Predicted effects of nanobody edits against an archaeal DNA repair methyltransferase

The target is methylated-DNA--[protein]-cysteine S-methyltransferase from Archaea: MDNLSSYTQKVLSCTRLVPVGYVTTYGAISKVVGGIARSVGRVEASNPFPLLIPCHRVVCSDLSIGGYGYGEHVKMDLLQREDRNYEESTNIKVKDRELTLFPAELVKQKQG

The starting binder is a nanobody, with residues numbered straight along the chain: QVQLQESGGGLVQAGGSLRLSCAASGHTSSIDAMGWFRQAPGKEREFVGAINWKEGRTSYADSVKDRFTISRDNAKNTVYLEMNNLKPEDTAVYYCAAIVDYSYDYSDEREYDYWGQGTQVTVSS

Computed backbone of the complex, before any changes:
Amino acid sequence: MDNLSSYTQKVLSCTRLVPVGYVTTYGAISKVVGGIARSVGRVEASNPFPLLIPCHRVVCSDLSIGGYGYGEHVKMDLLQREDRNYEESTNIKVKDRELTLFPAELVKQKQG
Amino acid sequence: QVQLQESGGGLVQAGGSLRLSCAASGHTSSIDAMGWFRQAPGKEREFVGAINWKEGRTSYADSVKDRFTISRDNAKNTVYLEMNNLKPEDTAVYYCAAIVDYSYDYSDEREYDYWGQGTQVTVSS
Repeated sequence: MDNLSSYTQKVLSCTRLVPVGYVTTYGAISKVVGGIARSVGRVEASNPFPLLIPCHRVVCSDLSIGGYGYGEHVKMDLLQREDRNYEESTNIKVKDRELTLFPAELVKQKQG
Repeated sequence: QVQLQESGGGLVQAGGSLRLSCAASGHTSSIDAMGWFRQAPGKEREFVGAINWKEGRTSYADSVKDRFTISRDNAKNTVYLEMNNLKPEDTAVYYCAAIVDYSYDYSDEREYDYWGQGTQVTVSS
């Protein structure tokens, strides 16, 4: 991460916190690290450490799947394998803010 | 370039209903989502609701969730905001907005690329 911008490091460090069985949204990350959802989306699309930093667990605000470097079908497959049958959204604390998490099973299939 | 034109605003009594329209023109094939925002005098502009252009999925602010409905007419490139059980608190200028290319967060006005000029809705007691 030493060759990455400060903003990129903040986004990816936040993304690392999303546990198996959950997802978060680009907008939720932006509320923690700053910027807007579009800026977070660009960082996730260029993630140099796929699977180590789980950008596949970051989805759109309406819980639609979003893009993924290896294709949306791979992203959906990963989330399906990670499903742990959680039923409720939750929050995790990140410094003085909270990151909202949603059960992975709520993520919608590709829309079009 | 996308151009947006709102219509349907006006004066309505509390408890009444009103339908706003937003017609999109220009490069409408690039639109990914349409949203409605409102701004009352002296207040910050706030999210009302949005619709995904392709799939038709909607989302709403909690304050309007059971009273307002967003729909789309694909043939006319038009979205509607149907407002029911209107309250004086709903008095505002209502804006239509569009996200082009890719929508990450419908509720953040900074995500929206194009905006209409707004239409006034006044709800009297």

The structures and all the effects on binding below are a structure prediction model's output, plausible guesses rather than measurements.

1. Step 1 makes the edit D105S in the binder's CDR3, the long loop that supplies most of the contacts. In the starting design, Asp105 sits against the target's Gly27 and Ser61. The predicted outcome of D105S is a destabilized complex with the target, so the starting design stays the current lead. The model no longer settles on a trustworthy placement for the binder, so Ser105's contacts can't be read. A likely reason is that serine is smaller and uncharged, leaving less to hold this polar spot.

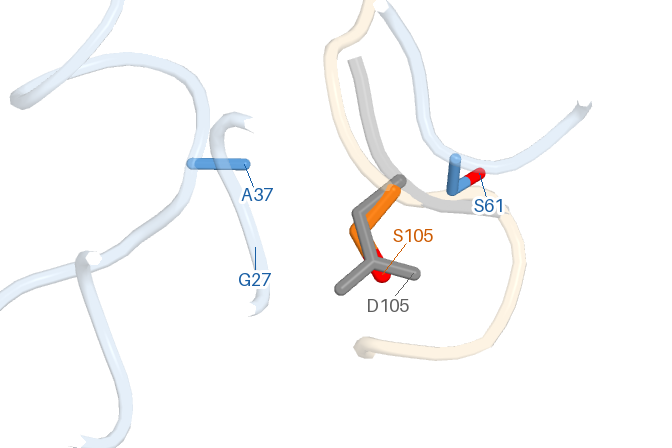
D105S with the old side chain in gray, the new one in orange and the target's Gly27, Ala37 and Ser61 in blue, the variant laid onto the earlier design's pose. Here and below, any dashes link polar atoms that lie close in one sampled model; the description keeps to bonds found in a majority of the models.

2. Step 2 makes the edit R57Y in CDR2. Arg57 only grazes the target's Asp62 in the current lead, so on paper it has little to lose. Due to R57Y, the interaction is nevertheless predicted to be undermined, and the edit is dropped. Again there is no reliable pose from which to read Tyr57's contacts. Tyrosine is big enough to reach the target but lacks arginine's positive charge, which probably suits the neighborhood of an aspartate.

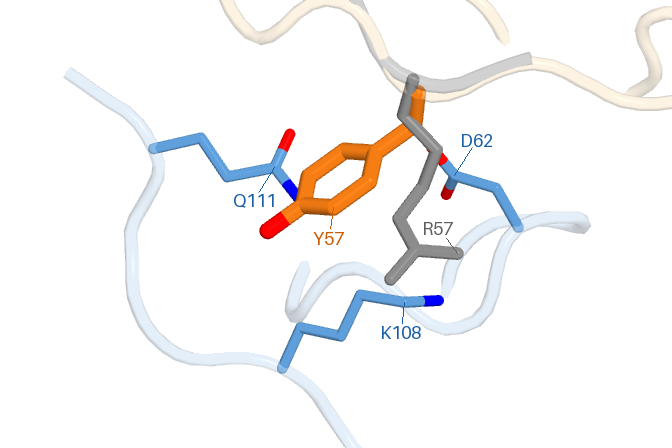
R57Y, laid onto the earlier design's pose, with the target's Asp62, Lys108 and Gln111.

3. Step 3 combines two edits, N52F in CDR2 and S107Y in CDR3. Neither Asn52 nor Ser107 has a steady contact with the target beforehand. In silico, N52F and S107Y together should raise affinity for the target, and the pair is carried forward as the current lead. Tyr107 now packs against the target's Ser61, while Phe52 only brushes Asp62. Larger aromatic side chains probably cover surface that the small polar ones left open, but the two edits were never separated, so neither can claim the gain.

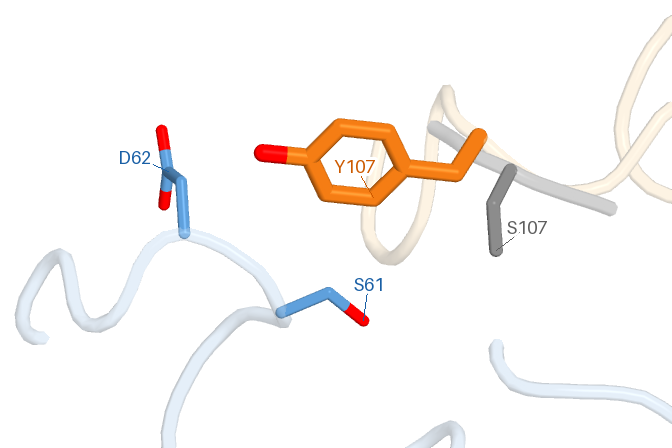
S107Y with the target's Ser61 and Asp62.

4. Step 4 combines A33I in CDR1 with S103P in CDR3. Ala33 has no steady contact with the target, and Ser103 lightly touches Cys60 and Lys110. The effect of A33I plus S103P on binding is predicted to be neutral, so the current lead stays as it was. Ile33 still makes no steady contact, and Pro103 keeps only the light touch on Cys60. Elsewhere, the binder's Asp101 gains a salt bridge with the target's Arg38 and Tyr102 gains packing on Gly66. The contacts don't explain why these gains bring no net benefit.

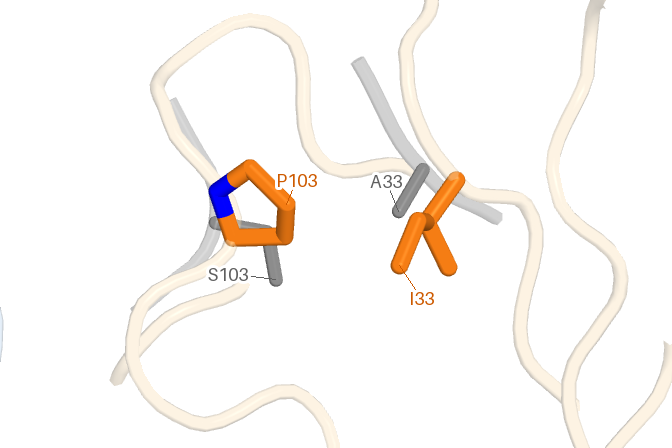
S103P and A33I, with no target residue close enough to be drawn.

5. Step 5 makes the edit Y104D in CDR3. Tyr104 lies against the target's Tyr26, Ala37, Arg38 and Gly41, and its backbone hydrogen-bonds to Ser61. Following Y104D, binding to the target is predicted to be greatly reduced, and the edit is rejected. The model offers no dependable pose, so Asp104's own contacts are unknown. The likely loss is the broad aromatic ring: aspartate is small and charged, a poor substitute where the old side chain packed on several residues at once.

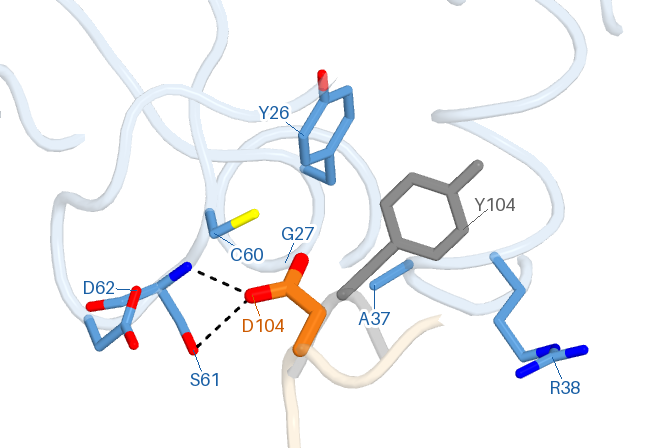
Y104D with the target's Tyr26, Gly27, Ala37, Arg38, Cys60, Ser61 and Asp62.

6. Step 6 combines two charge reversals, D32R in CDR1 and R110E in CDR3. Asp32 lightly touches the target's Lys110, and Arg110 packs on Ile36. D32R and R110E together are predicted to leave the binder a much weaker one, so the current lead is kept. No confident placement remains to show what Arg32 and Glu110 do. Arg32 would bring a positive charge toward Lys110, which may contribute, but this step can't say how the damage divides between the two positions.

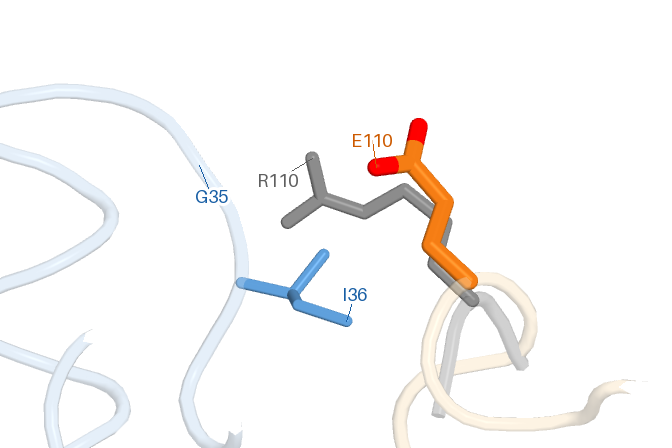
R110E with the target's Gly35 and Ile36.

7. Step 7 makes the edit Y102N in CDR3. Tyr102 packs on the target's Cys60 in the current lead. The predicted outcome of Y102N is a destabilized complex with the target, and the edit isn't kept. Here the model does give a readable pose, and in it Asn102 has no steady contact with the target. Asparagine is smaller and has no aromatic ring, so it probably can't cover Cys60 as tyrosine does.

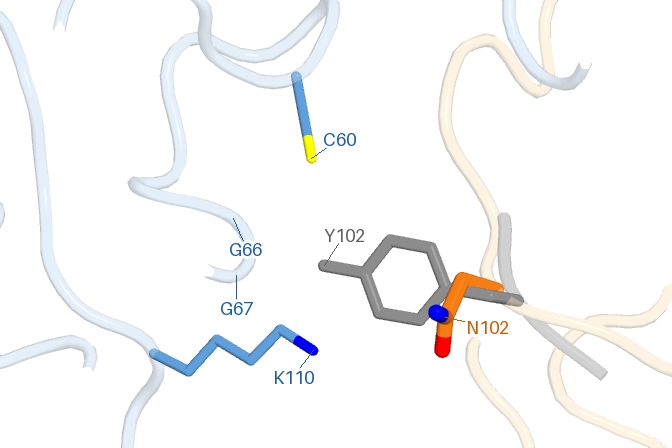
Y102N with the target's Cys60, Gly66, Gly67 and Lys110.

8. Step 8 returns to position 110 with the single edit R110W. Arg110 still packs on the target's Ile36. Due to R110W, the interaction is predicted to be severely undermined, and the current lead is unchanged. Trp110 has no trustworthy pose to inspect. Tryptophan has ample surface for a hydrophobic neighbor like Ile36, so packing area alone is evidently not enough. Arginine's positive charge, absent from both tryptophan and the glutamate of step 6, may be what matters.

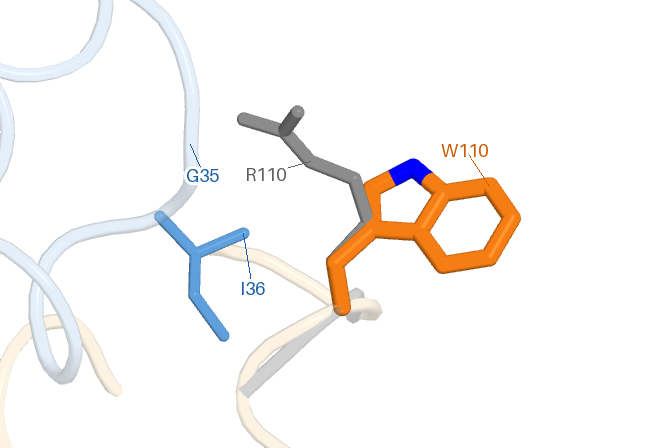
R110W, laid onto the earlier design's pose, with the target's Gly35 and Ile36.

9. Step 9 makes the edit D32N in CDR1, replacing an acid with its neutral, similarly sized counterpart. Asp32 lightly touches the target's Lys110. In silico, D32N should raise affinity for the target, and it joins the current lead. Asn32 itself has no steady contact. The changes appear in CDR2: Phe52 now packs on the target's Gln111 and Gly112, and Glu55 forms a salt bridge with Lys110, while Arg57 loses one with Asp62. Perhaps removing one negative charge near Lys110 leaves that lysine freer to pair with Glu55.

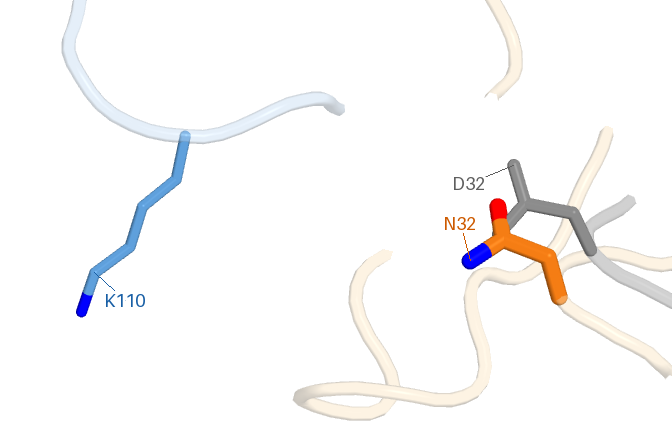
D32N with the target's Lys110.

10. Step 10 combines T58Y in CDR2 with Y102R in CDR3. Thr58 lightly touches the target's Gly112, and Tyr102 packs on Cys60 and Gly66. The effect of T58Y plus Y102R on binding is predicted to be strongly detrimental, so neither is carried forward. Tyr58 finds no steady contact, and Arg102 merely skims Arg38, Gly66 and Gly67. Phe52 also loses its packing on Gln111 and Gly112. Placing a positive charge near the target's Arg38 may be part of the problem, though the two edits can't be told apart here.

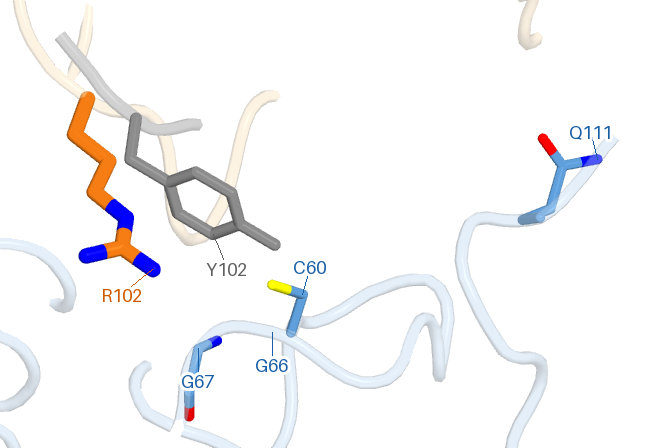
Y102R with the target's Cys60, Gly66, Gly67 and Gln111.

11. Step 11 makes the edit R57H in CDR2. In the current lead, Arg57 packs on the target's Lys110 and its side chain hydrogen-bonds to the backbone of Gln111. Following R57H, binding to the target is predicted to be greatly reduced, and Arg57 stays. His57 makes no steady contact at all. Histidine is shorter and mostly uncharged at neutral pH. Since the bulky tyrosine of step 2 also fared worse here, loss of the full positive charge is a reasonable common thread.

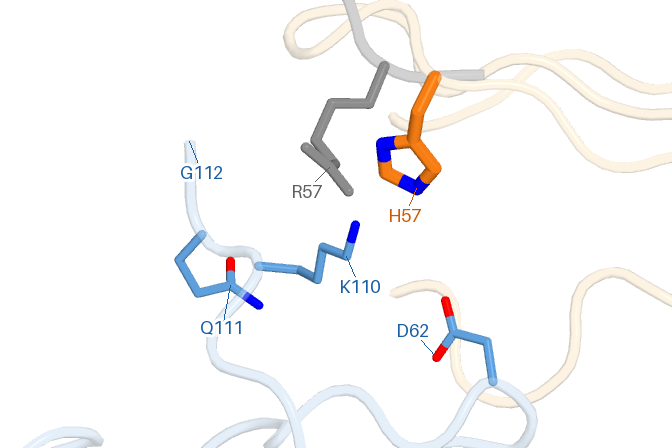
R57H with the target's Asp62, Lys110, Gln111 and Gly112.

12. Step 12 makes the edit Y104T in CDR3. Tyr104 still packs on the target's Tyr26, Ala37, Arg38 and Gly41, with backbone hydrogen bonding to Ser61. Y104T is predicted to leave the binder a much weaker one, so the current lead stands. There is no confident pose for Thr104. Threonine is uncharged, so the charge of the aspartate in step 5 can't be the whole story; the shared loss of the large aromatic ring fits both results.

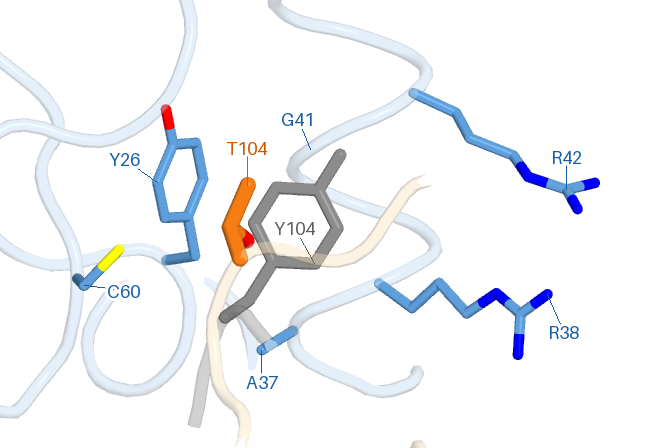
Y104T with the target's Tyr26, Ala37, Arg38, Gly41, Arg42 and Cys60.

13. Step 13 makes the edit S103P in CDR3, this time without A33I and with Asn32 in place. Ser103 hydrogen-bonds to the target's Gln111 through both its backbone and its side chain. The predicted outcome of S103P is a stabilized complex with the target, and it becomes part of the current lead. Pro103 keeps the backbone hydrogen bond and replaces the side-chain one with packing on Gln111. Proline's rigidity may help hold the loop in place. Whether the neutral result in step 4 came from Ile33 or from the earlier background is unresolved.

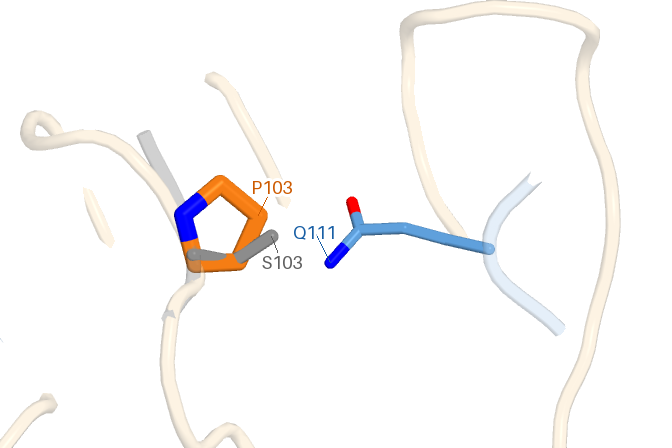
S103P with the target's Gln111.

14. Step 14 makes the edit P103K at the same position. Pro103 packs on the target's Gln111 and hydrogen-bonds to it through its backbone. Due to P103K, the interaction is predicted to be severely undermined, and Pro103 is retained. Lys103 loses both contacts and only grazes Cys60, while in CDR2 Glu55 no longer packs on Lys110, nor Ser59 on Gly112. A flexible, positively charged side chain is probably a poor fit this close to the target's own Lys110.

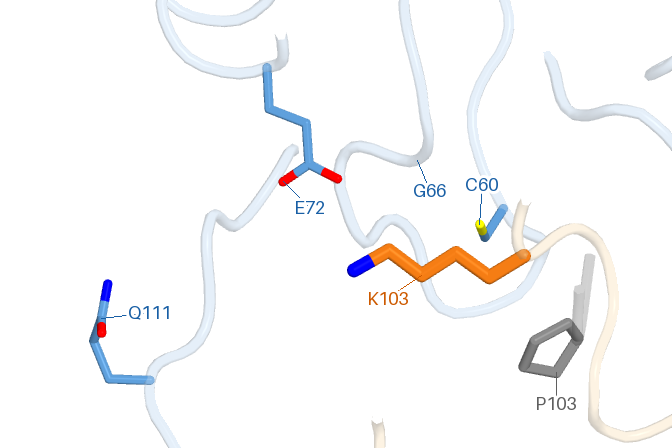
P103K with the target's Cys60, Gly66, Glu72 and Gln111.

15. Step 15 makes the edit D113T, near the end of CDR3. Asp113 forms a salt bridge with the target's Arg38. In silico, D113T should sharply lower affinity for the target, and the current lead is unchanged. The model finds no dependable pose for Thr113. Threonine has no negative charge, so it can't replace the salt bridge, which is the simplest explanation for the loss.

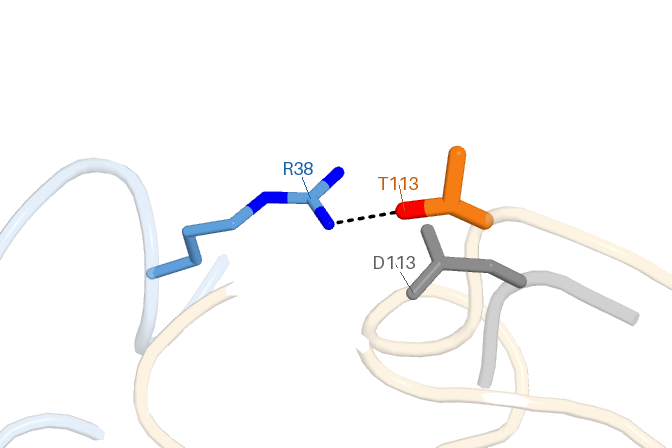
D113T with the target's Arg38.

16. Step 16 makes the edit Y106E in CDR3. Tyr106 packs on the target's Asp62 and hydrogen-bonds to it. The effect of Y106E on binding is predicted to be strongly detrimental, and the edit is discarded. Glu106 hydrogen-bonds to Ser61 instead, and Arg57 gains a salt bridge with Asp62. Against that, Phe52 loses Gln111, Arg57 loses Lys110 and Ser59 loses Gly112. Glutamate and Asp62 are both negative, so repulsion probably pushes the new side chain away.

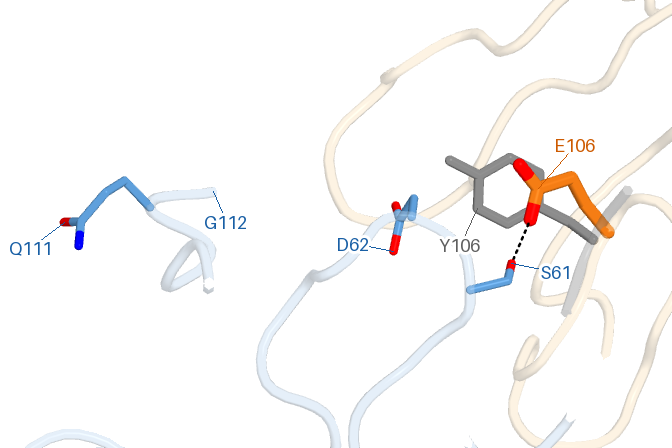
Y106E with the target's Ser61, Asp62, Gln111 and Gly112.

The best design overall is the lead from step 13, which carries N52F, S107Y, D32N and S103P and is predicted to bind far more strongly than the start: QVQLQESGGGLVQAGGSLRLSCAASGHTSSINAMGWFRQAPGKEREFVGAIFWKEGRTSYADSVKDRFTISRDNAKNTVYLEMNNLKPEDTAVYYCAAIVDYPYDYYDEREYDYWGQGTQVTVSS

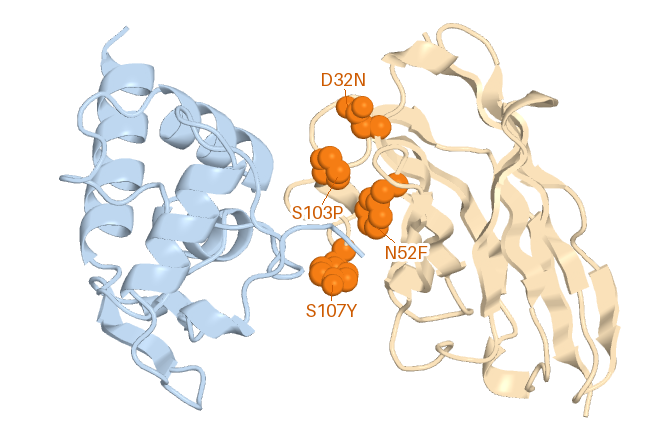
The whole final complex, with the target in pale blue, the binder in pale orange and the side chains that differ from the start as orange spheres.

What does this target want from a binder? The predictions favor a CDR3 centered on an aromatic residue at 104, packed on the target's Tyr26, Ala37, Arg38 and Gly41; neither a small polar nor a small acidic residue holds up there. They also favor an acid at 113 to pair with Arg38, and tyrosine at 102 to cover Cys60 and Gly66. Asparagine does worse at 102 by itself, while arginine was tried only alongside T58Y.

Near Ser61 and Asp62, the predictions favor keeping Asp105 and Tyr106, and avoiding an acid at 106, where it would face Asp62. Arginine looks important at 57 and at 110: neutral or mostly neutral replacements fail at both, and glutamate at 110 failed only in company with D32R.

Around the target's tail, Lys110 to Gly112, proline suits position 103 and lysine does not. Asparagine is favored over aspartate at 32, apparently through better CDR2 contacts rather than its own. Aromatics at 52 and 107 look worthwhile as a pair, with their separate shares unknown.